# Nanobody interface swaps against an acyl-CoA dehydrogenase family protein

The target is an acyl-CoA dehydrogenase family protein from Actinomadura madurae.

Target sequence: MGGCADSVAALWQDEGRWFVADVPAATVTVVPGHDLAGQPRDDVQVDLAALRGVPVAEPVRREYLLRGALARAVQSTGALEQAVELSISHTSQRHQFGRPIAKFQAVQQLVADAACESALARAATDAAVAALVRGTDTLDELELRIAIARSVTGHAISVVVRNAHQVHGAIGTTLEHPLHEVTLPALAWRAEFGSLDHWDQRLTDLLIGAGGRAWQLGVPLR

Starting nanobody, numbered sequentially along the chain: QVQLVESGGGLVQAGGSLRLSCTASGRDLNIFVMAWFRQAPGKEREFLATVLWDSGGTYYMDSVKGRFTISRDKGKNTVYLQMDSLKPEDTAVYYCTAEDWSDPGGEYWGQGTQVTVSS

Here is the predicted structure of the unmutated complex.
């Protein structure tokens, strides 16, 4: 997301109240970048102390927090994909007993499980992004999509981080190997904008509230 | 069955320092990663820092980077959080967590230790 608008909207919490402000683009630090899927994505930094905010209504605050939660799912999914790619590369290059370790069934299973979980996280996250971009969902429908993405991604992090480190062995835990630079941020991101327990509970609550119409709520729209 | 016990919390003046400790115990400990979280009154739980048990590789949230240092002593099964330049905003209950190699997705949590930073 390249941002060349005259201003950007910022939302923050101060002393238990939520505030919003338009921030002049000239005071915003834009860090060009891409997600792990290669899509352009800029980071935006702003100094909150310099802002004059106004209090916001709960629906605006809720939507902003949901977008933060989805952003972390997107970042995490990219990190999982990179961890899987590092694992495939490592197991193809590392030899034991005269063959690449990718040839051993135990290693193949660990990598396959990680790849499967990473693919599920991508599917759920892409569905939530598509729903956000369409803009036709109610806030509850959007929250359901985001809860699915956060729950799937949060559980995927457990499998992918563990399996990636396991197939890398001791080398993957060294400061010289890039694996931890990918896996440790994902663990941190899972805890932001709601924990995994929060999103698992929220997903359960939303499905129970649907009263047996779960397929109508859980079916992704493209 | 990992048990985690935090200690080292207390009252400190703004600008001061504290060192938190968290000791892991249990049968067949095989720690993969440990982390620190905090929860201020009326706020959501916040991740702070994590350390990879074997290598000591770390990751910090921007909110504490440069002020807090996570470290571990493998011989004592203990993770530390050195907190410098403390601010009233750092007042919270601090929790340590651990993940074990044999239990994917299973996080163990301590009971927490109170840190209060007065102005």
């Amino acid at each position: 997301m390249g941002g060349c608008a005259d201003s950007v909207a910022a939302l923050w919490q101060d002393e238990g109240r939520w505030f919003v402000a338009d921030v002049p683009a000239a005071t915003v630090t834009v860090v060009p970048g891409h997600d792990l899927a290669g899509q352009p994505r800029d980071d935006v930094q702003v100094d909150l102390a310099a802002l004059r905010g106004v209090p916001v209504a709960e629906p605006v605050r809720r939507e902003y927090l949901l977008r933060g939660a989805l952003a972390r799912a997107v970042q995490s999914t990219g990190a999982l994909e990179q961890a899987v790619e590092l694992s495939i590369s490592h197991t193809s290059q590392r030899h034991q007993f005269g063959r690449p370790i990718a040839k051993f069934q135990a290693v193949q299973q660990l990598v396959a499980d990680a790849a499967c979980e990473s693919a599920l996280a991508r599917a759920a996250t892409d569905a939530a992004v598509a729903a956000l971009v369409r803009g036709t969902d109610t806030l509850d429908e959007l929250e359901l999509r985001i809860a699915i993405a956060r729950s799937v991604t949060g559980h995927a992090i457990s499998v992918v981080v563990r399996n990636a480190h396991q197939v890398h062995g001791a080398i993957g835990t060294t400061l010289e190997h890039p694996l931890h630079e990918v896996t440790l941020p994902a663990l941190a991101w899972r805890a932001e904008f709601g924990s995994l327990d929060h999103w698992d509970q929220r997903l359960t609550d939303l499905l129970i509230g649907a009263g047996g119409r779960a397929w109508q709520l859980g079916v992704p729209l493209r | 069955q990992v048990q985690l016990v935090e200690s080292g919390g207390g009252l400190v003046q703004a600008g001061g320092s504290l060192r938190l400790s968290c000791t892991a115990s249990g049968r067949d400990l095989n720690i993969f990663v440990m982390a620190w979280f905090r929860q201020a009154p009326g706020k959501e739980r916040e991740f702070l820092a994590t350390v990879l048990w074997d290598s000591g590789g770390t990751y910090y949230m921007d909110s504490v980077k440069g002020r807090f240092t996570i470290s571990r002593d493998k011989g004592k099964n203990t993770v530390y959080l050195q907190m410098d330049s403390l601010k009233p905003e750092d007042t919270a209950v601090y929790y340590c967590t651990a993940e074990d190699w044999s239990d994917p997705g299973g996080e163990y949590w301590g009971q927490g230790t109170q840190v209060t930073v007065s102005s």

All structures and binding outcomes here are computed predictions, not assay measurements.

## CDR2 around target H165, T173 and L184

The first variant, L52R, replaces a CDR2 leucine that rests against target H165 and L184. With this swap, binding drops sharply, per the model. No reliable pose emerges, probably because a long, charged arginine suits this partly nonpolar surface poorly. The starting design remains the baseline.

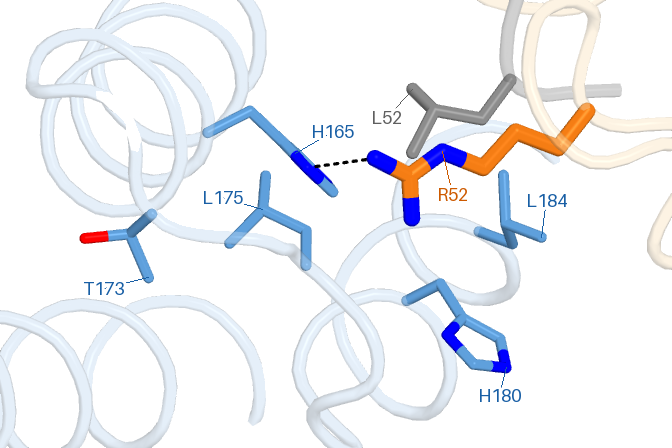
L52R, with the old side chain in gray, the new one in orange and target H165, T173, L175, H180 and L184 in blue. Here and below, any dashes link polar atoms that lie close in one sampled model; some don't hold up in repeat predictions, and the text doesn't count them.

S55Y+G57A+Y59Q+S102I spans CDR2 and CDR3. Binder S55 hydrogen-bonds to the backbone of target T173 and touches T174, while binder Y59 covers target L184, P185 and A188. Binder G57 only grazes target L175, H180 and L184, and binder S102 brushes target R162. When it comes to this set, predicted binding gets much worse. The model cannot place the nanobody with confidence. Losing the ring at 59 or crowding position 55 could be responsible, but the effects cannot be separated.

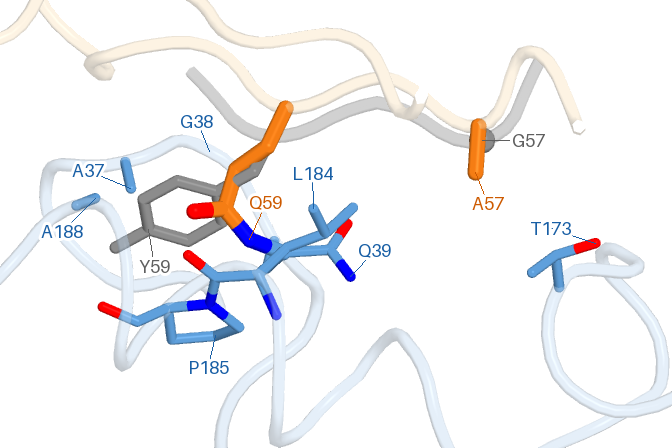
Y59Q and G57A, shown with target residues including T173, L184, P185 and A188.

L52E+S55N+P104Y+G105R alters two of those CDR2 contacts, along with binder P104, which leans on target R162, and binder G105, which skims target S158 and R162. Computationally, this variant binds unfavorably compared with the baseline. The nanobody adopts a different pose, with its E52 against target F104 and Q105 and hydrogen-bonded to the backbones of Q105 and A106. Binder N55 makes only faint contact, and neither new CDR3 residue holds any. The combination seems to make the original site less attractive.

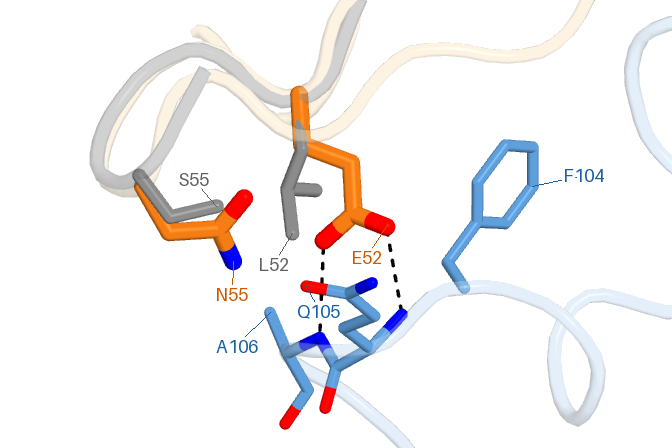
L52E and S55N beside target F104, Q105 and A106, with the old binder laid onto the new pose.

## CDR3 beside target R162

D100L replaces a CDR3 aspartate whose backbone hydrogen-bonds to target R162. With leucine here, binding rises, per the model, and this variant becomes the baseline. Binder L100 has no lasting target contact, so the contacts do not explain the gain. An effect on loop shape is one possibility.

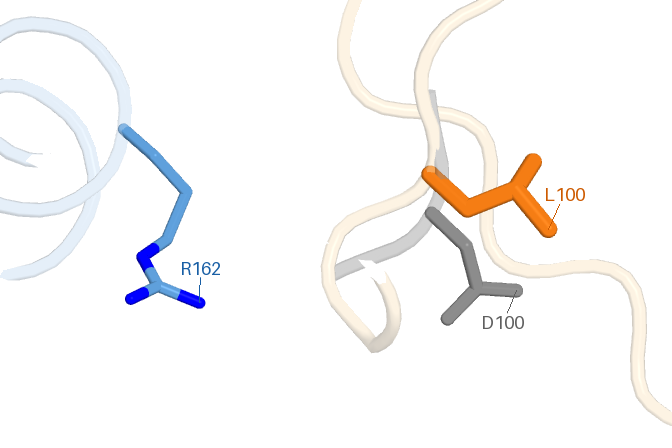
D100L, shown with target R162.

## CDR2 along target T173 to A188

S55G removes a CDR2 side chain that now lies against target L175. For this swap, predicted binding stays about where it was, and the baseline is kept. Binder G55 only brushes target T173, but binder L52 gains packing on that threonine and binder D54 gains a backbone hydrogen bond to it. These contacts may offset the lost one.

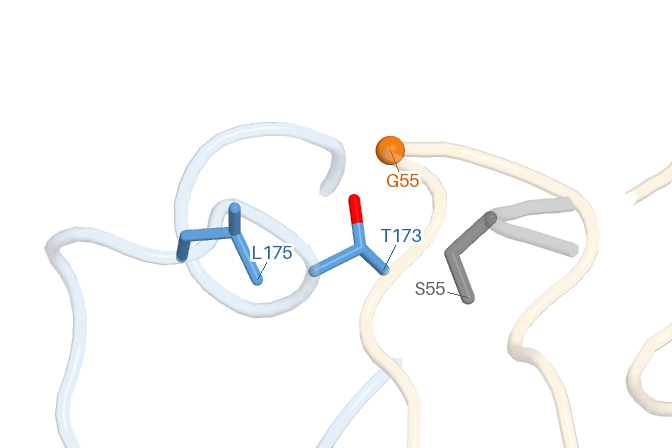
S55G near target T173 and L175.

T50I puts a larger, nonpolar side chain in place of a CDR2 threonine that touches target L184. Computationally, the nanobody carrying it binds less well than the baseline, and the swap is set aside. Binder I50 reaches both target L184 and L187. That looks like a good hydrophobic match, so the contacts leave the loss unexplained.

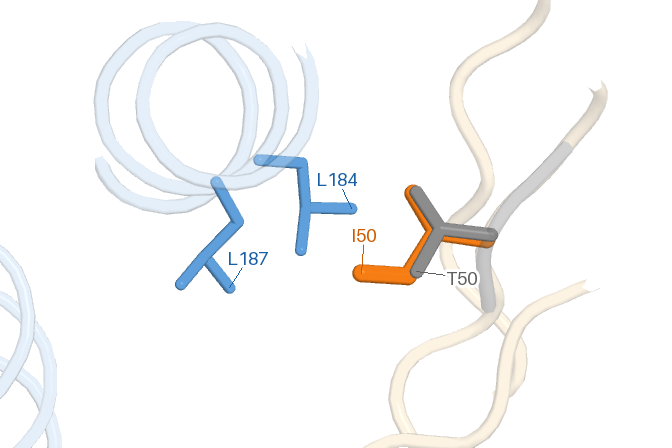
T50I beside target L184 and L187.

L52M+G57L+Y59V+P104A changes both loops. In the baseline, binder L52 meets target H165, H180 and L184, and binder G57 skims the latter two. Binder Y59 covers target L184, P185 and A188, and binder P104 rests on target R162. With these swaps, modelled binding drops steeply.

The pose shifts. Binder M52 sits against target H165, T173 and L184, and binder L57 against target T173, L175 and H180. Binder V59 retains only target L184, and binder A104 hardly reaches target R162. Binder W101 loses its backbone hydrogen bond to that arginine, although other polar contacts appear, including a salt bridge from binder E107 to target R190. Reduced coverage at 59 is one plausible cost among several.

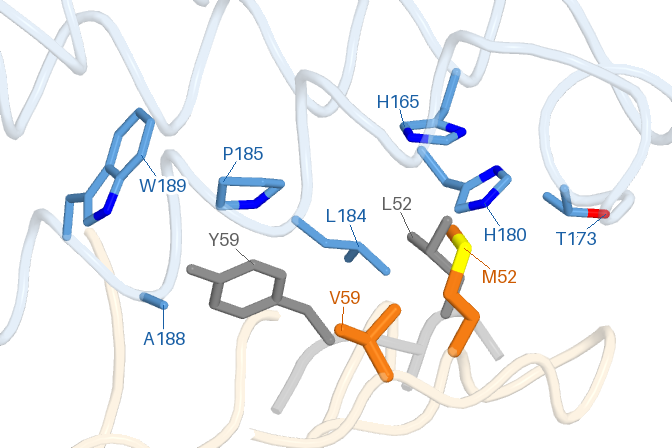
L52M and Y59V, shown with target residues including H165, T173, L184, P185 and A188.

Y59E changes only the tyrosine lying across target L184, P185 and A188. When it comes to this swap, predicted binding gets far worse. No dependable pose remains. Glutamate likely fails because it replaces a broad ring with a charge on a nonpolar patch.

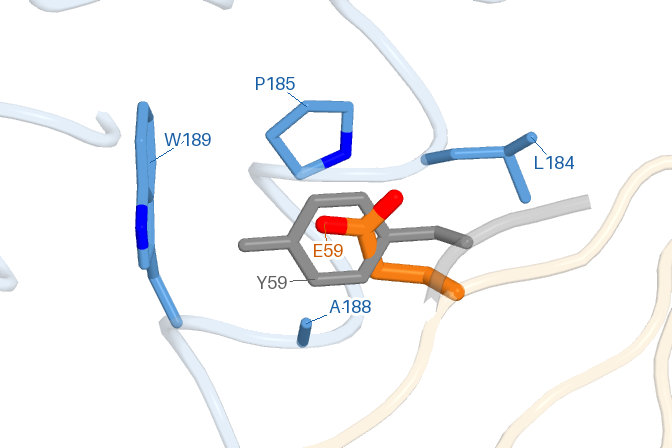
Y59E beside target L184, P185, A188 and W189.

T50I+S55G+Y59F+E107D combines two earlier swaps with two conservative ones. Binder T50 touches target L184, binder S55 touches target L175, and binder Y59 covers its nonpolar patch. Binder E107, in CDR3, has no stable contact. Computationally, this variant binds favorably compared with the baseline, and all four swaps are carried forward alongside D100L.

In a shifted pose, binder I50 meets target L184 and L187, and binder F59 covers target P185 and A188. Binder G55 makes only light contact and D107 none that lasts. Binder L52 gains target T173, binder L100 gains a backbone hydrogen bond to target R162, and binder W101 loses target Q166. Alone, T50I is predicted to hurt and S55G to be neutral, so the gain may come from the other two swaps or from how the set fits together.

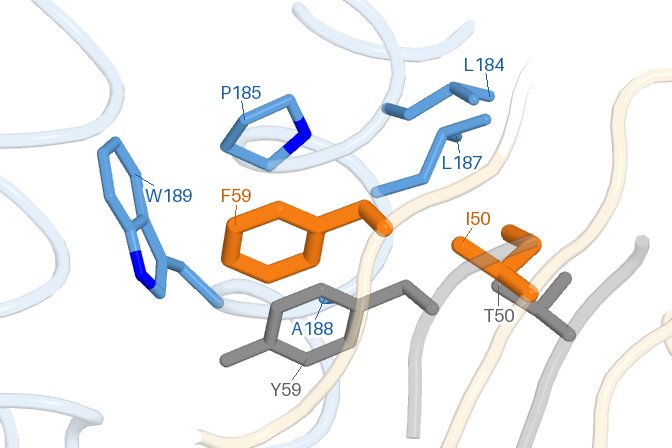
Y59F and T50I with target L184, P185, L187, A188 and W189.

## CDR1 against target V161 to H165

F32V shrinks a CDR1 phenylalanine that lies on target V161, R162 and H165. With valine in its place, binding falls heavily, per the model. There is no trustworthy pose, which suggests that valine is too short to span this helix face as the ring does.

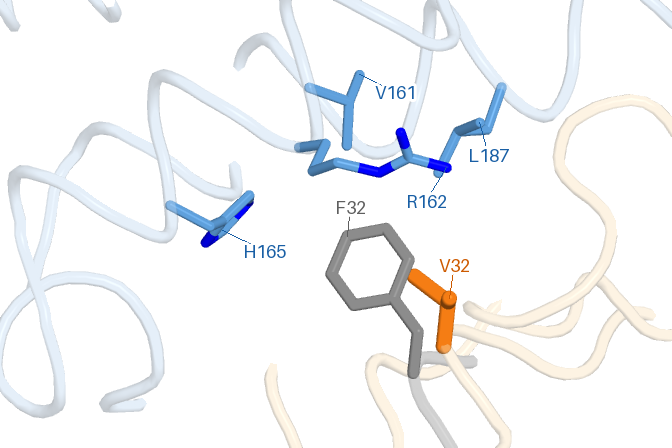
F32V with target V161, R162, H165 and L187.

## The loops around target H180 to A188

I50T+D54S+G55S+F59Y restores three starting residues and replaces a CDR2 aspartate. Binder I50 and F59 together cover target L184, P185, L187 and A188, while binder D54 and G55 sit lightly by target T173. For this combination, predicted binding gets much worse.

The pose shifts, binder T50 keeps only target L184, and neither new serine holds a contact, though binder Y59 covers target L184, P185 and A188. Despite some added packing elsewhere, binder E99 loses its salt bridge to target R190, and binder L100 its backbone hydrogen bond to target R162. CDR2 may therefore influence how CDR3 meets the arginines.

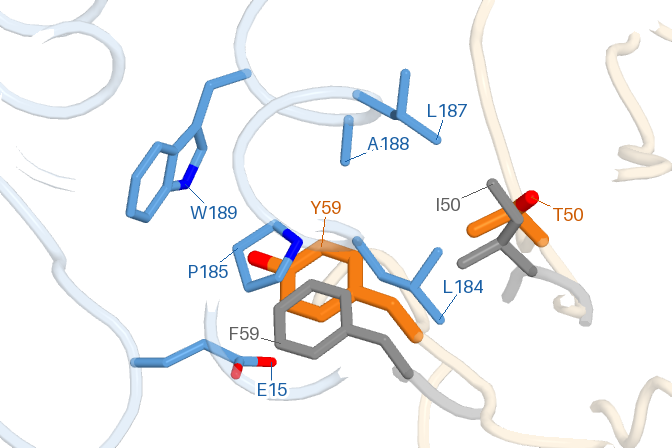
F59Y and I50T, shown with target residues including L184, P185, L187 and A188.

V33S+G55S+F59Y+G105N repeats two of those reversions. It also changes CDR1 V33, which touches target L187, and CDR3 G105, which grazes target S158. Computationally, this variant binds far less well than the baseline.

Binder S33 and S55 hold no contact, while binder Y59 covers its patch plus target L36, and binder N105 hydrogen-bonds to target H155. Binder P104 gains a backbone hydrogen bond to target S158, but binder L52, W101 and P104 lose their packing on target T173, H165 and R162, respectively. The lost packing may outweigh the new hydrogen bonds, though no single swap can be blamed.

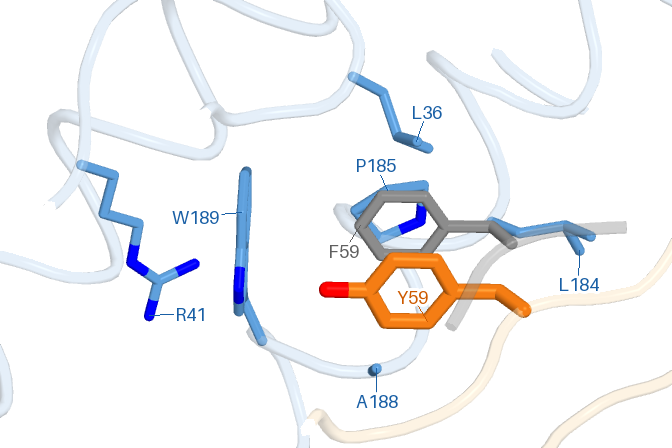
F59Y with target L36, R41, L184, P185, A188 and W189.

G57Y adds a large ring at a CDR2 glycine that skims target L175, H180 and L184. With this swap, modelled binding drops, and the baseline stands. Binder Y57 leans on target H180 and binder W101 regains target Q166, while binder V33 loses target L187. The loop may need glycine's small size or backbone freedom.

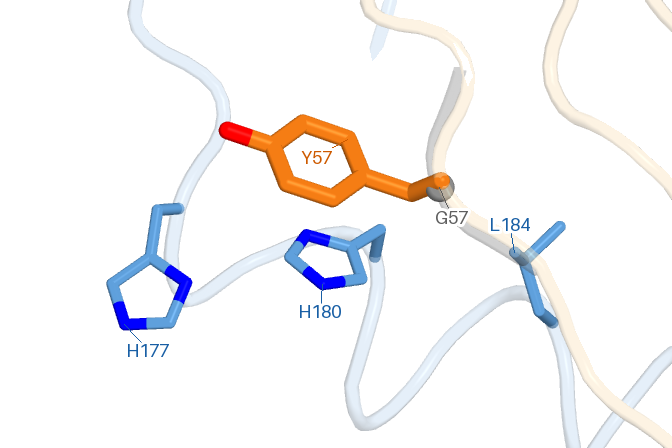
G57Y near target H177, H180 and L184, with the old binder laid onto the new pose.

## CDR3 near target H155 and S158

G105H replaces the CDR3 glycine that just reaches target S158. When it comes to this swap, predicted binding gets better, and it joins the baseline. Binder H105 itself only brushes target H155. Elsewhere, binder W53 settles against target H165 and T173, binder D54 hydrogen-bonds to target T173, and binder V33 loses target L187. The benefit is plausibly indirect, through closer seating of CDR2.

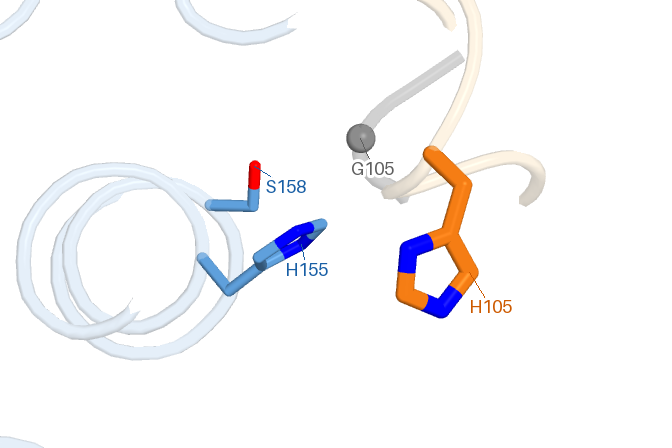
G105H beside target H155 and S158.

## The whole interface

The best design carries T50I+S55G+Y59F+D100L+G105H+E107D. It is predicted to bind far better than the starting nanobody, with a confidently modelled interface.

Final sequence: QVQLVESGGGLVQAGGSLRLSCTASGRDLNIFVMAWFRQAPGKEREFLAIVLWDGGGTFYMDSVKGRFTISRDKGKNTVYLQMDSLKPEDTAVYYCTAELWSDPHGDYWGQGTQVTVSS

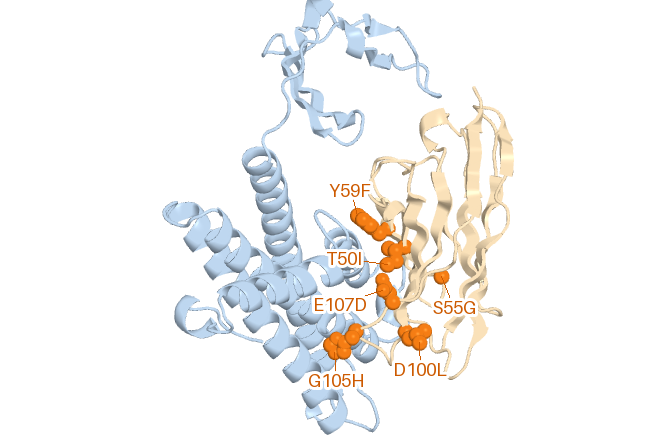
The final complex, with the target in pale blue, the binder in pale orange and side chains that differ from the start as orange spheres.

The predictions favor nonpolar coverage of two helical stretches of the target. Binder F32 and W101 lay aromatic rings across target V161, R162, H165 and Q166. Binder I50 and F59, with framework F37 and F47, cover target L184, P185, L187, A188 and A191, and binder L52 bridges the two stretches. Position 59 appears to need a ring, although isoleucine at 50 and phenylalanine at 59 are supported only as part of a combination.

Polar contacts complete the modelled site. An acid at binder 99 pairs with target R162 and R190, and the CDR3 backbone hydrogen-bonds to target R162 and S158. Binder D54 and the backbone of G57 hydrogen-bond to target T173, with binder W53 packed alongside. Leucine at binder 100 and histidine at 105 are also favored, despite little direct side-chain contact.

The predictions disfavor arginine at binder 52, glutamate at 59, a small valine at 32 and a bulky tyrosine at 57. Overall, they favor keeping the aromatic rings, keeping charge off the nonpolar patches and leaving glycine at 57.